Designing a minibinder against the glutaredoxin-like protein DUF836

The starting design was a 92-residue minibinder that laid its β-sheet against the glutaredoxin-like protein DUF836 from Actinomycetes. Every structure and binding outcome described here was computed, not measured.

The target: MRTVKLTLIGKPGCHLCDDAREVIAGVRADAASRGVSTELEELDILQDPALARKYAEHIPVVQIGGKQHAIWRVDAVRLTAAIDKAARGGIFSQFVKDSPS

The starting binder: GELILEIESEDKEEVYEAIKEVLRKLADEISEIEDENGYTFEVDGQTFRLLSLDDDDDDNYQFFAFKFSNGKFAQLWIEYEDGIYTAEIDLN

Co-folded model of the target and the binder:
């Protein structure tokens, strides 16, 4: 099984971002208890003007393997399922697939 | 949120019609430009079009978000793998 890379894009003082972080932490702890390894990178749009230009209206953004998984709110059940799928080497595995809509 | 669509089918049109039906029910007001080939509607001045996933070079995975005038929003995932189309819509 592969380590699943997660990205949370947000900013300080964002209540939705705090909510998303809480959900992600719980899902990651559950995954770890089942032997599913994850890595989380948190990006702050206030630290990067290019990031702000792209994502300011969409934060919090949650990505799995660089693909958009959720914006604004993230669901624990859905995130868990997506992580498990990515861990098995499906289309969500560590391949960078950029298909923004 | 609430999962309001979950469908899996080998029939692409069945999945797209299910998506369109759910989105049609969520809109308080829809500016609908539906024809025989697709479905288009506007949410908060932004136009959304459901498109084929048959792009040669990339997309077995599509993600869309829709914000409605009543403050709700939906997120849509469309996947294709090994002849199976899957779509899910979550309402927030």
């Amino acid at each position: 099984m592969r380590t699943v890379k997660l990205t949370l894009i947000g900013k300080p003082g964002c209540h939705l971002c705090d909510d998303a972080r809480e959900v992600i932490a719980g899902v990651r702890a559950d995954a770890a208890s089942r032997g599913v390894s994850t890595e989380l990178e948190e990006l702050d749009i206030l630290q990067d003007p290019a990031l702000a230009r792209k994502y300011a209206e969409h934060i919090p953004v949650v990505q799995i393997g660089g693909k958009q998984h959720a914006i604004w709110r993230v669901d624990a059940v859905r995130l868990t399922a997506a992580i498990d799928k990515a861990a098995r080497g499906g289309i969500f595995s560590q391949f960078v697939k950029d298909s923004p809509s | 949120g609430e999962l309001i669509l979950e469908i899996e089918s080998e029939d692409k049109e069945e999945v797209y019609e299910a998506i369109k039906e759910v989105l049609r029910k969520l809109a308080d007001e829809i500016s609908e430009i539906e024809d025989e080939n697709g479905y288009t509607f506007e949410v908060d001045g932004q136009t959304f079009r459901l498109l084929s996933l048959d792009d040669d070079d990339d997309d077995n995975y599509q993600f869309f978000a829709f914000k409605f005038s009543n403050g709700k929003f939906a997120q849509l995932w469309i996947e294709y793998e090994d002849g199976i189309y899957t779509a899910e819509i979550d309402l927030n």

The binder's fourth and fifth strands covered the target's strand and loop from Lys67 to Arg73. Binder Tyr61, Gln75 and Trp77 hydrogen-bonded to that stretch's backbone, while Phe63, Ala65, Lys67 and Phe73 packed against it. Alongside, binder Glu79 and Glu88 formed salt bridges with target Lys85 and Arg78. Each candidate carried swaps in the binder and was compared with the reference, the best design up to that point.

1. With p.Asp59Thr, p.Asn60Arg, p.Tyr61Phe and p.Phe64Ile, predicted binding trailed that of the reference. The candidate could not be placed reliably. Of these loop and strand residues, only Tyr61 had been well engaged, packing against target Lys67, Ile91 and Phe92 and hydrogen-bonding to the Gln68 backbone. Losing its hydroxyl may have mattered, but four simultaneous swaps left the cause open.

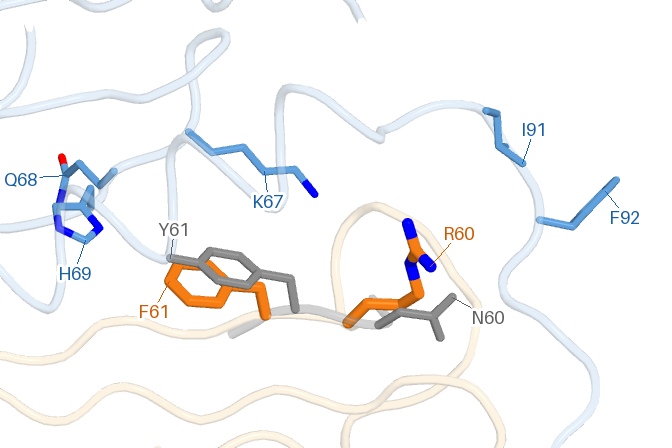
The p.Tyr61Phe and p.Asn60Arg swaps near target Lys67, Gln68, Ile91 and Phe92, with old side chains gray, new ones orange and target residues blue. Only one of the repeated predictions is pictured each time, with dashes for its possible hydrogen bonds; the text goes by what most predictions agree on, which may be fewer bonds.

2. As a result of p.Phe66Trp, much predicted affinity was gained, and this candidate became the reference. On the fourth strand, phenylalanine had made no lasting target contact, and tryptophan only grazed target Trp72. Elsewhere, binder Asp35 gained a hydrogen bond to target His58, while the Leu53 backbone and Asp55 both engaged target Lys54. I inferred that the larger ring worked indirectly, perhaps by settling neighbouring loops.

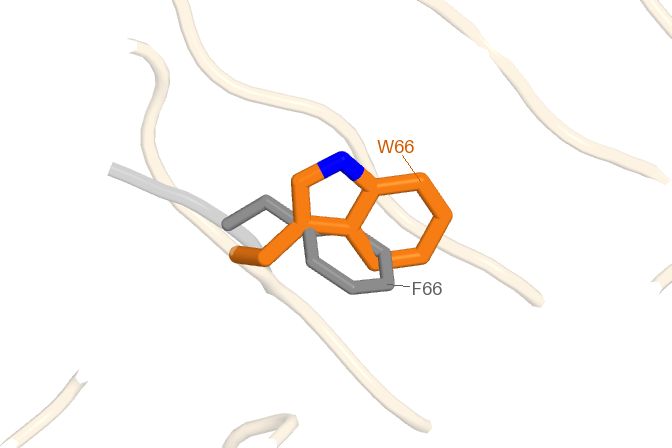
The p.Phe66Trp swap, with no target residue close enough to draw.

3. My read on p.Gln75Asn was a probable loss in affinity. This shorter amide on the fifth strand kept the hydrogen bond to the target's Ile71 backbone but no longer packed against Ala70. The binder shifted, gaining a few contacts, including its Gly1 backbone with target Asp75, while its Asp54 let go of target Gln68. The new contacts apparently did not compensate.

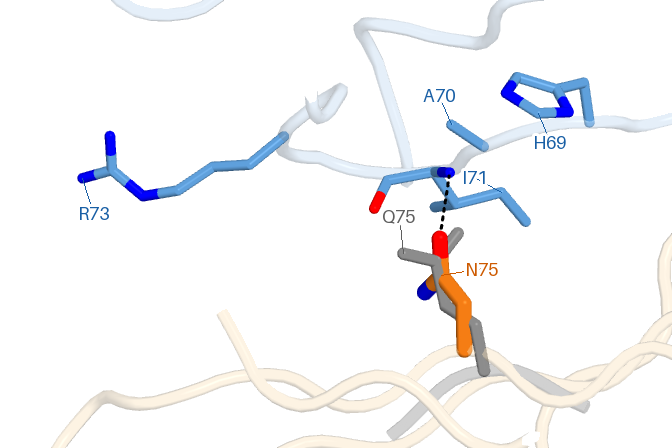
The p.Gln75Asn swap beside target His69, Ala70, Ile71 and Arg73.

4. With p.Ile7Thr, p.Leu51Val, p.Gln75Asn and p.Asp90Ile together, engagement with the target likely intensified, and all four were carried forward. On the sixth strand, Asp90 had only brushed target Arg78, whereas isoleucine packed against both Arg78 and Asp75, plausibly also removing repulsion between aspartates. Binder Val51 kept target His58 and Trp72 but lost Ile71, Asn75 behaved as before, and position 7 stayed out of contact. Binder Phe73 also reached target Leu16. Since p.Gln75Asn had fared worse alone, its companions presumably helped, though none was isolated.

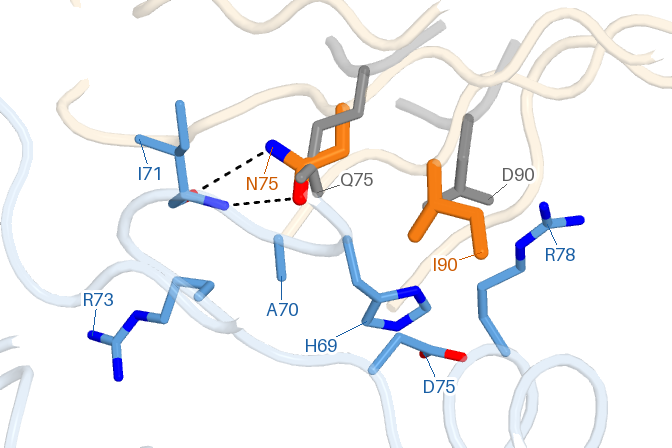
The p.Gln75Asn and p.Asp90Ile swaps with target Ala70, Ile71, Asp75 and Arg78.

5. My note on p.Lys67Ile read: probably a far worse binder. The lysine, on the fourth strand, had packed against target Trp72, and with isoleucine no dependable placement emerged. Lysine's long, flexible chain can lie along an aromatic ring while keeping its charge in water, which a short, branched side chain cannot imitate.

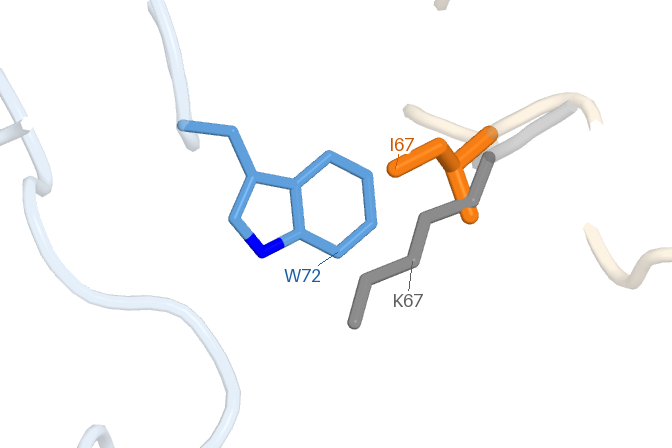
The p.Lys67Ile swap next to target Trp72.

6. Predicted binding by the p.Tyr39Lys candidate resembled that of the reference, which was kept. Neither side chain at this second-strand position held on to the target. Binder Tyr61 lost its packing against target Phe92, at no evident cost.

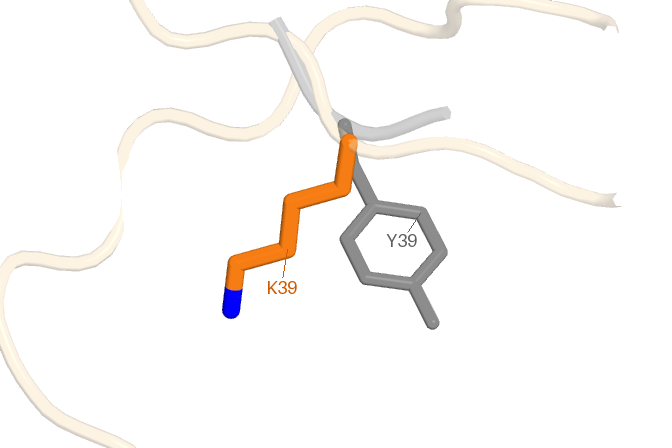
The p.Tyr39Lys swap, with no target residue within drawing range.

7. As a result of p.Tyr61Ala, predicted affinity was lost. The tyrosine had packed against target Lys67 and Phe92 and bonded to the Gln68 backbone, but alanine offered only a backbone hydrogen bond to Lys67. A salt bridge to that lysine passed from binder Asp56 to Asp54, and the Leu53 backbone lost its bond to target Lys54. A methyl group seemed too small to anchor this end of the sheet.

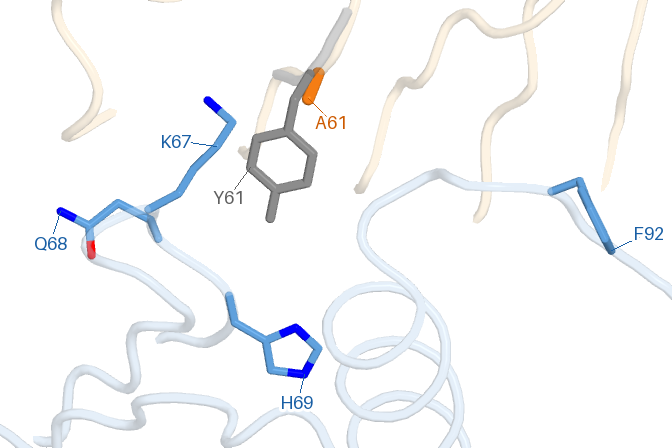
The p.Tyr61Ala swap among target Lys67, Gln68, His69 and Phe92.

8. I read p.Ala65Ile as a probable large loss in affinity. Alanine had nestled against target Ile71 and Trp72 from the fourth strand, and the candidate found no convincing position. Hydrophobic bulk helps only where there is room, and here it probably held the two surfaces apart.

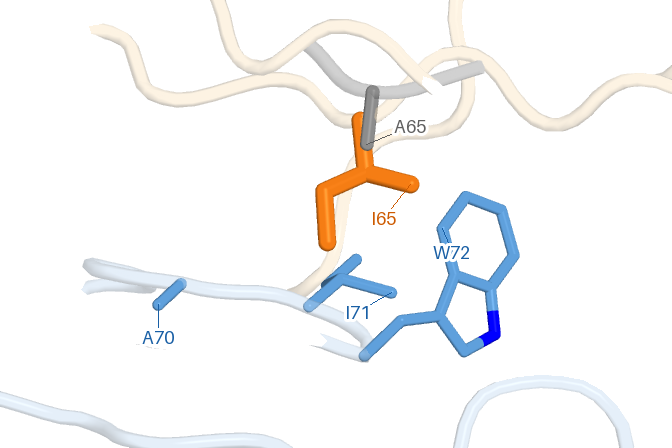
The p.Ala65Ile swap laid onto the earlier design's pose, with target Ala70, Ile71 and Trp72.

9. With p.Gly1Asp, p.Asp54Asn, p.Asn75Glu and p.Glu81Asp, engagement likely faded sharply, and the candidate's placement was uncertain. All four original residues had made polar contacts: Gly1 with target Asp75, Asp54 with Gln68, Asn75 with Ile71, and Glu81 with Lys85. Adding two negative charges and shortening a salt-bridge partner were both plausible hazards, but this candidate could not separate them.

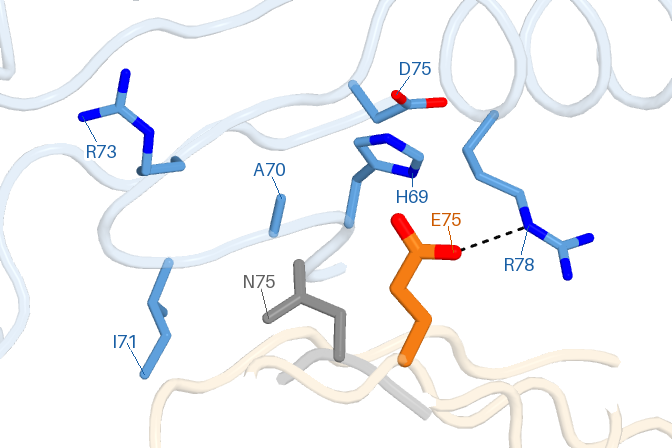
The p.Asn75Glu swap near target Ile71, Arg73, Asp75 and Arg78.

10. For p.Asn75Glu alone, the verdict was a probably much worse binder. Again no trustworthy arrangement appeared, so this swap could have sufficed to explain the previous result. Asparagine's amide can donate a hydrogen bond to the target's Ile71 backbone. Glutamate ordinarily cannot, and would presumably bury a charge against backbone oxygens.

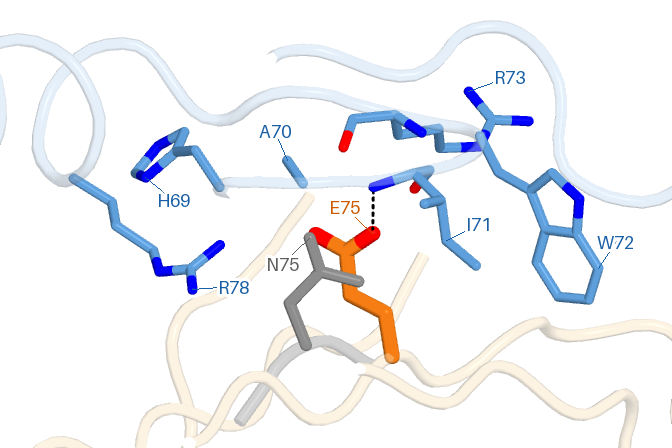
The p.Asn75Glu swap facing target His69, Ala70, Ile71 and Arg73.

11. With p.Asp55Glu, p.Phe63Leu, p.Asn75Ser and p.Glu79Gln, predicted binding fell far behind the reference. No binding mode could be assigned with confidence. Binder Asp55 had paired with target Lys54, Phe63 had covered Gln68 through Ile71, Asn75 had held the Ile71 backbone, and Glu79 had bridged Arg78 and Lys85. Smaller side chains and a neutralised charge may have weakened several anchors at once, leaving no single swap to blame.

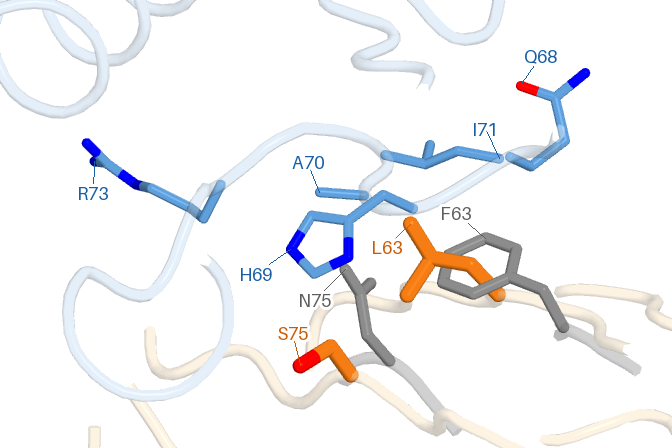
The p.Phe63Leu and p.Asn75Ser swaps laid onto the earlier design's pose, along target Gln68 to Ile71.

12. The p.Trp77Met swap cost a great deal of predicted affinity. From the fifth strand, tryptophan had bonded to the target's His69 backbone and packed against His69 and Arg78, whereas methionine scarcely reached His69. Binder Leu3 picked up Arg78, but Glu79 lost its bridge to it, and Tyr61 and Phe73 each lost a packing contact. The indole's flat face and NH donor appeared to support much of the surrounding interface.

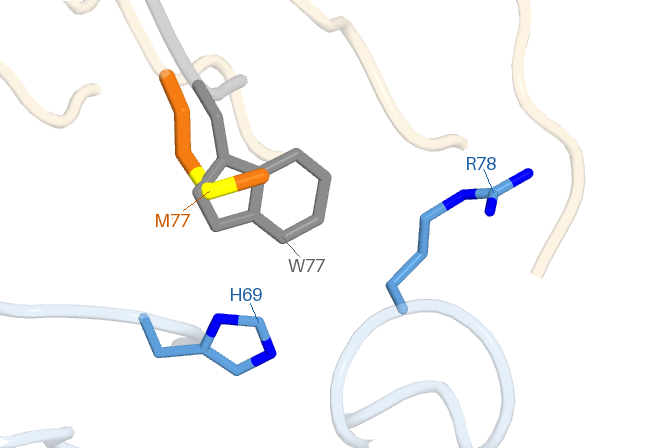
The p.Trp77Met swap with target His69 and Arg78.

13. My reading of p.Lys67Phe was a probable steep drop in affinity. Phenylalanine still packed against target Trp72, so the contacts did not explain it. With isoleucine also faring badly, I suspected that lysine's charge or flexibility mattered.

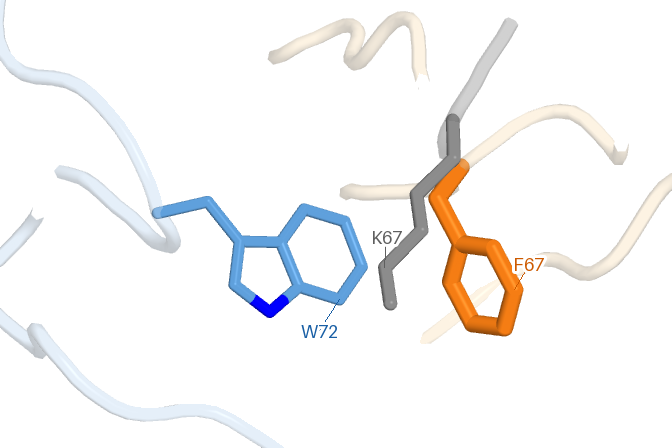
The p.Lys67Phe swap beside target Trp72.

14. The p.Asn92Gln candidate's engagement likely strengthened, and it became the reference. At the binder's C-terminus, asparagine had only packed against target Arg73. Glutamine kept that contact, added packing against Asp75, and hydrogen-bonded to the backbone of Val74 and Asp75. One extra methylene apparently brought the amide within reach of this loop.

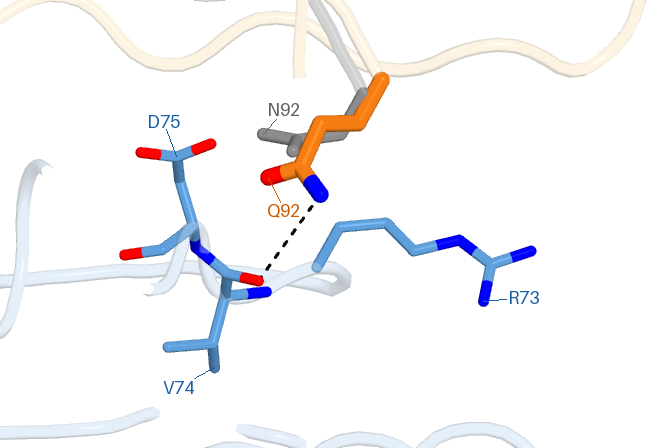
The p.Asn92Gln swap against target Arg73, Val74 and Asp75.

15. I marked p.Ile19Val as probably a neutral change, and it was not carried forward. Neither residue, in the binder's first helix, made a persistent target contact, so trimming one carbon plausibly went unnoticed.

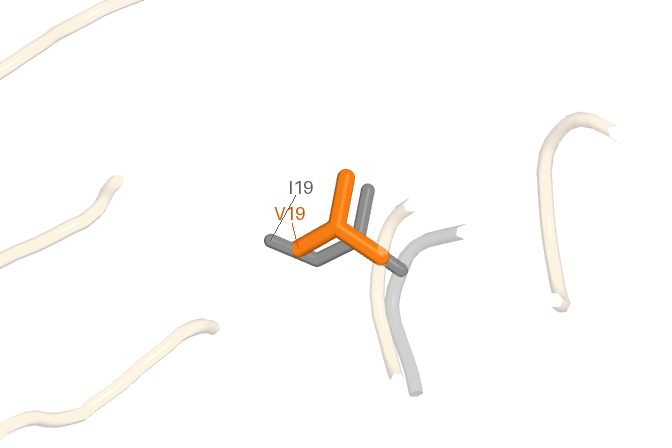
The p.Ile19Val swap, with no target residue near enough to show.

16. With p.Leu53Tyr, p.Asp54Ser, p.Asn60Leu and p.Phe63Asn, predicted binding was comparable to that of the reference, which stood. Tyr53 kept leucine's packing and added hydrogen bonds to target His58 and the Lys54 backbone, while Leu60 packed more fully against Ile91. Asn63 gave up target Ala70 and Ile71 but bonded to Gln68 and the His69 backbone. Ser54 nearly lost Gln68, and binder Asp55's salt bridge disappeared. These and other exchanges seemed to cancel out.

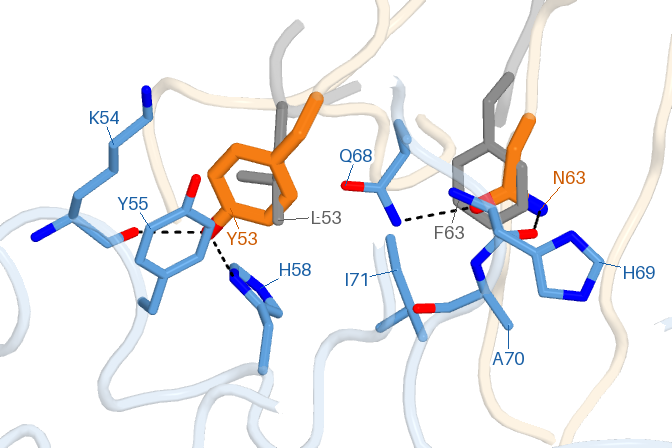
The p.Leu53Tyr and p.Phe63Asn swaps with target Lys54, His58, Gln68, His69 and Ile71.

The best design was candidate 14, carrying p.Ile7Thr, p.Leu51Val, p.Phe66Trp, p.Gln75Asn, p.Asp90Ile and p.Asn92Gln. It was predicted to bind far better than the start, through a confidently modelled interface.

The final binder: GELILETESEDKEEVYEAIKEVLRKLADEISEIEDENGYTFEVDGQTFRLVSLDDDDDDNYQFFAWKFSNGKFANLWIEYEDGIYTAEIILQ

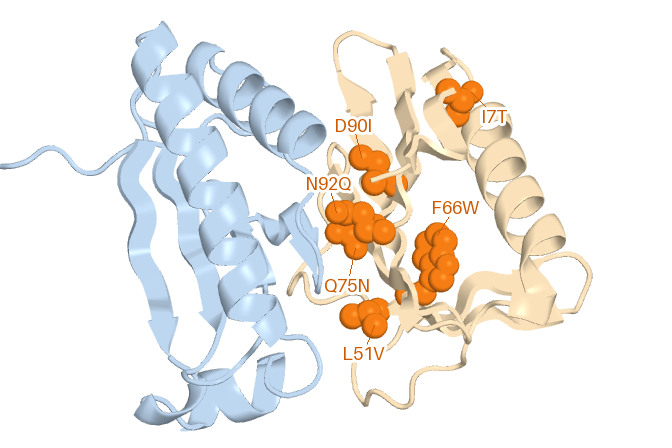
The final complex, with the target pale blue, the binder pale orange and side chains differing from the start as orange spheres.

The predictions favored a binder that covered the target from Lys67 to Asp75 and hydrogen-bonded to its exposed backbone. On the binder, that meant tyrosine at 61, tryptophan at 77, a neutral amide at 75 and glutamine at 92. Near target Trp72, they favored a small residue at 65, lysine at 67 and, apparently indirectly, tryptophan at 66. Acidic binder residues met target Lys54, Lys67, Arg78 and Lys85. Isoleucine at 90 was supported only within a group of swaps, and phenylalanine at 63 could be replaced when other swaps accompanied it. The changes to avoid were bulk at 65, hydrophobic replacements at 67, negative charge at 75, and loss of the aromatic rings at 61 and 77.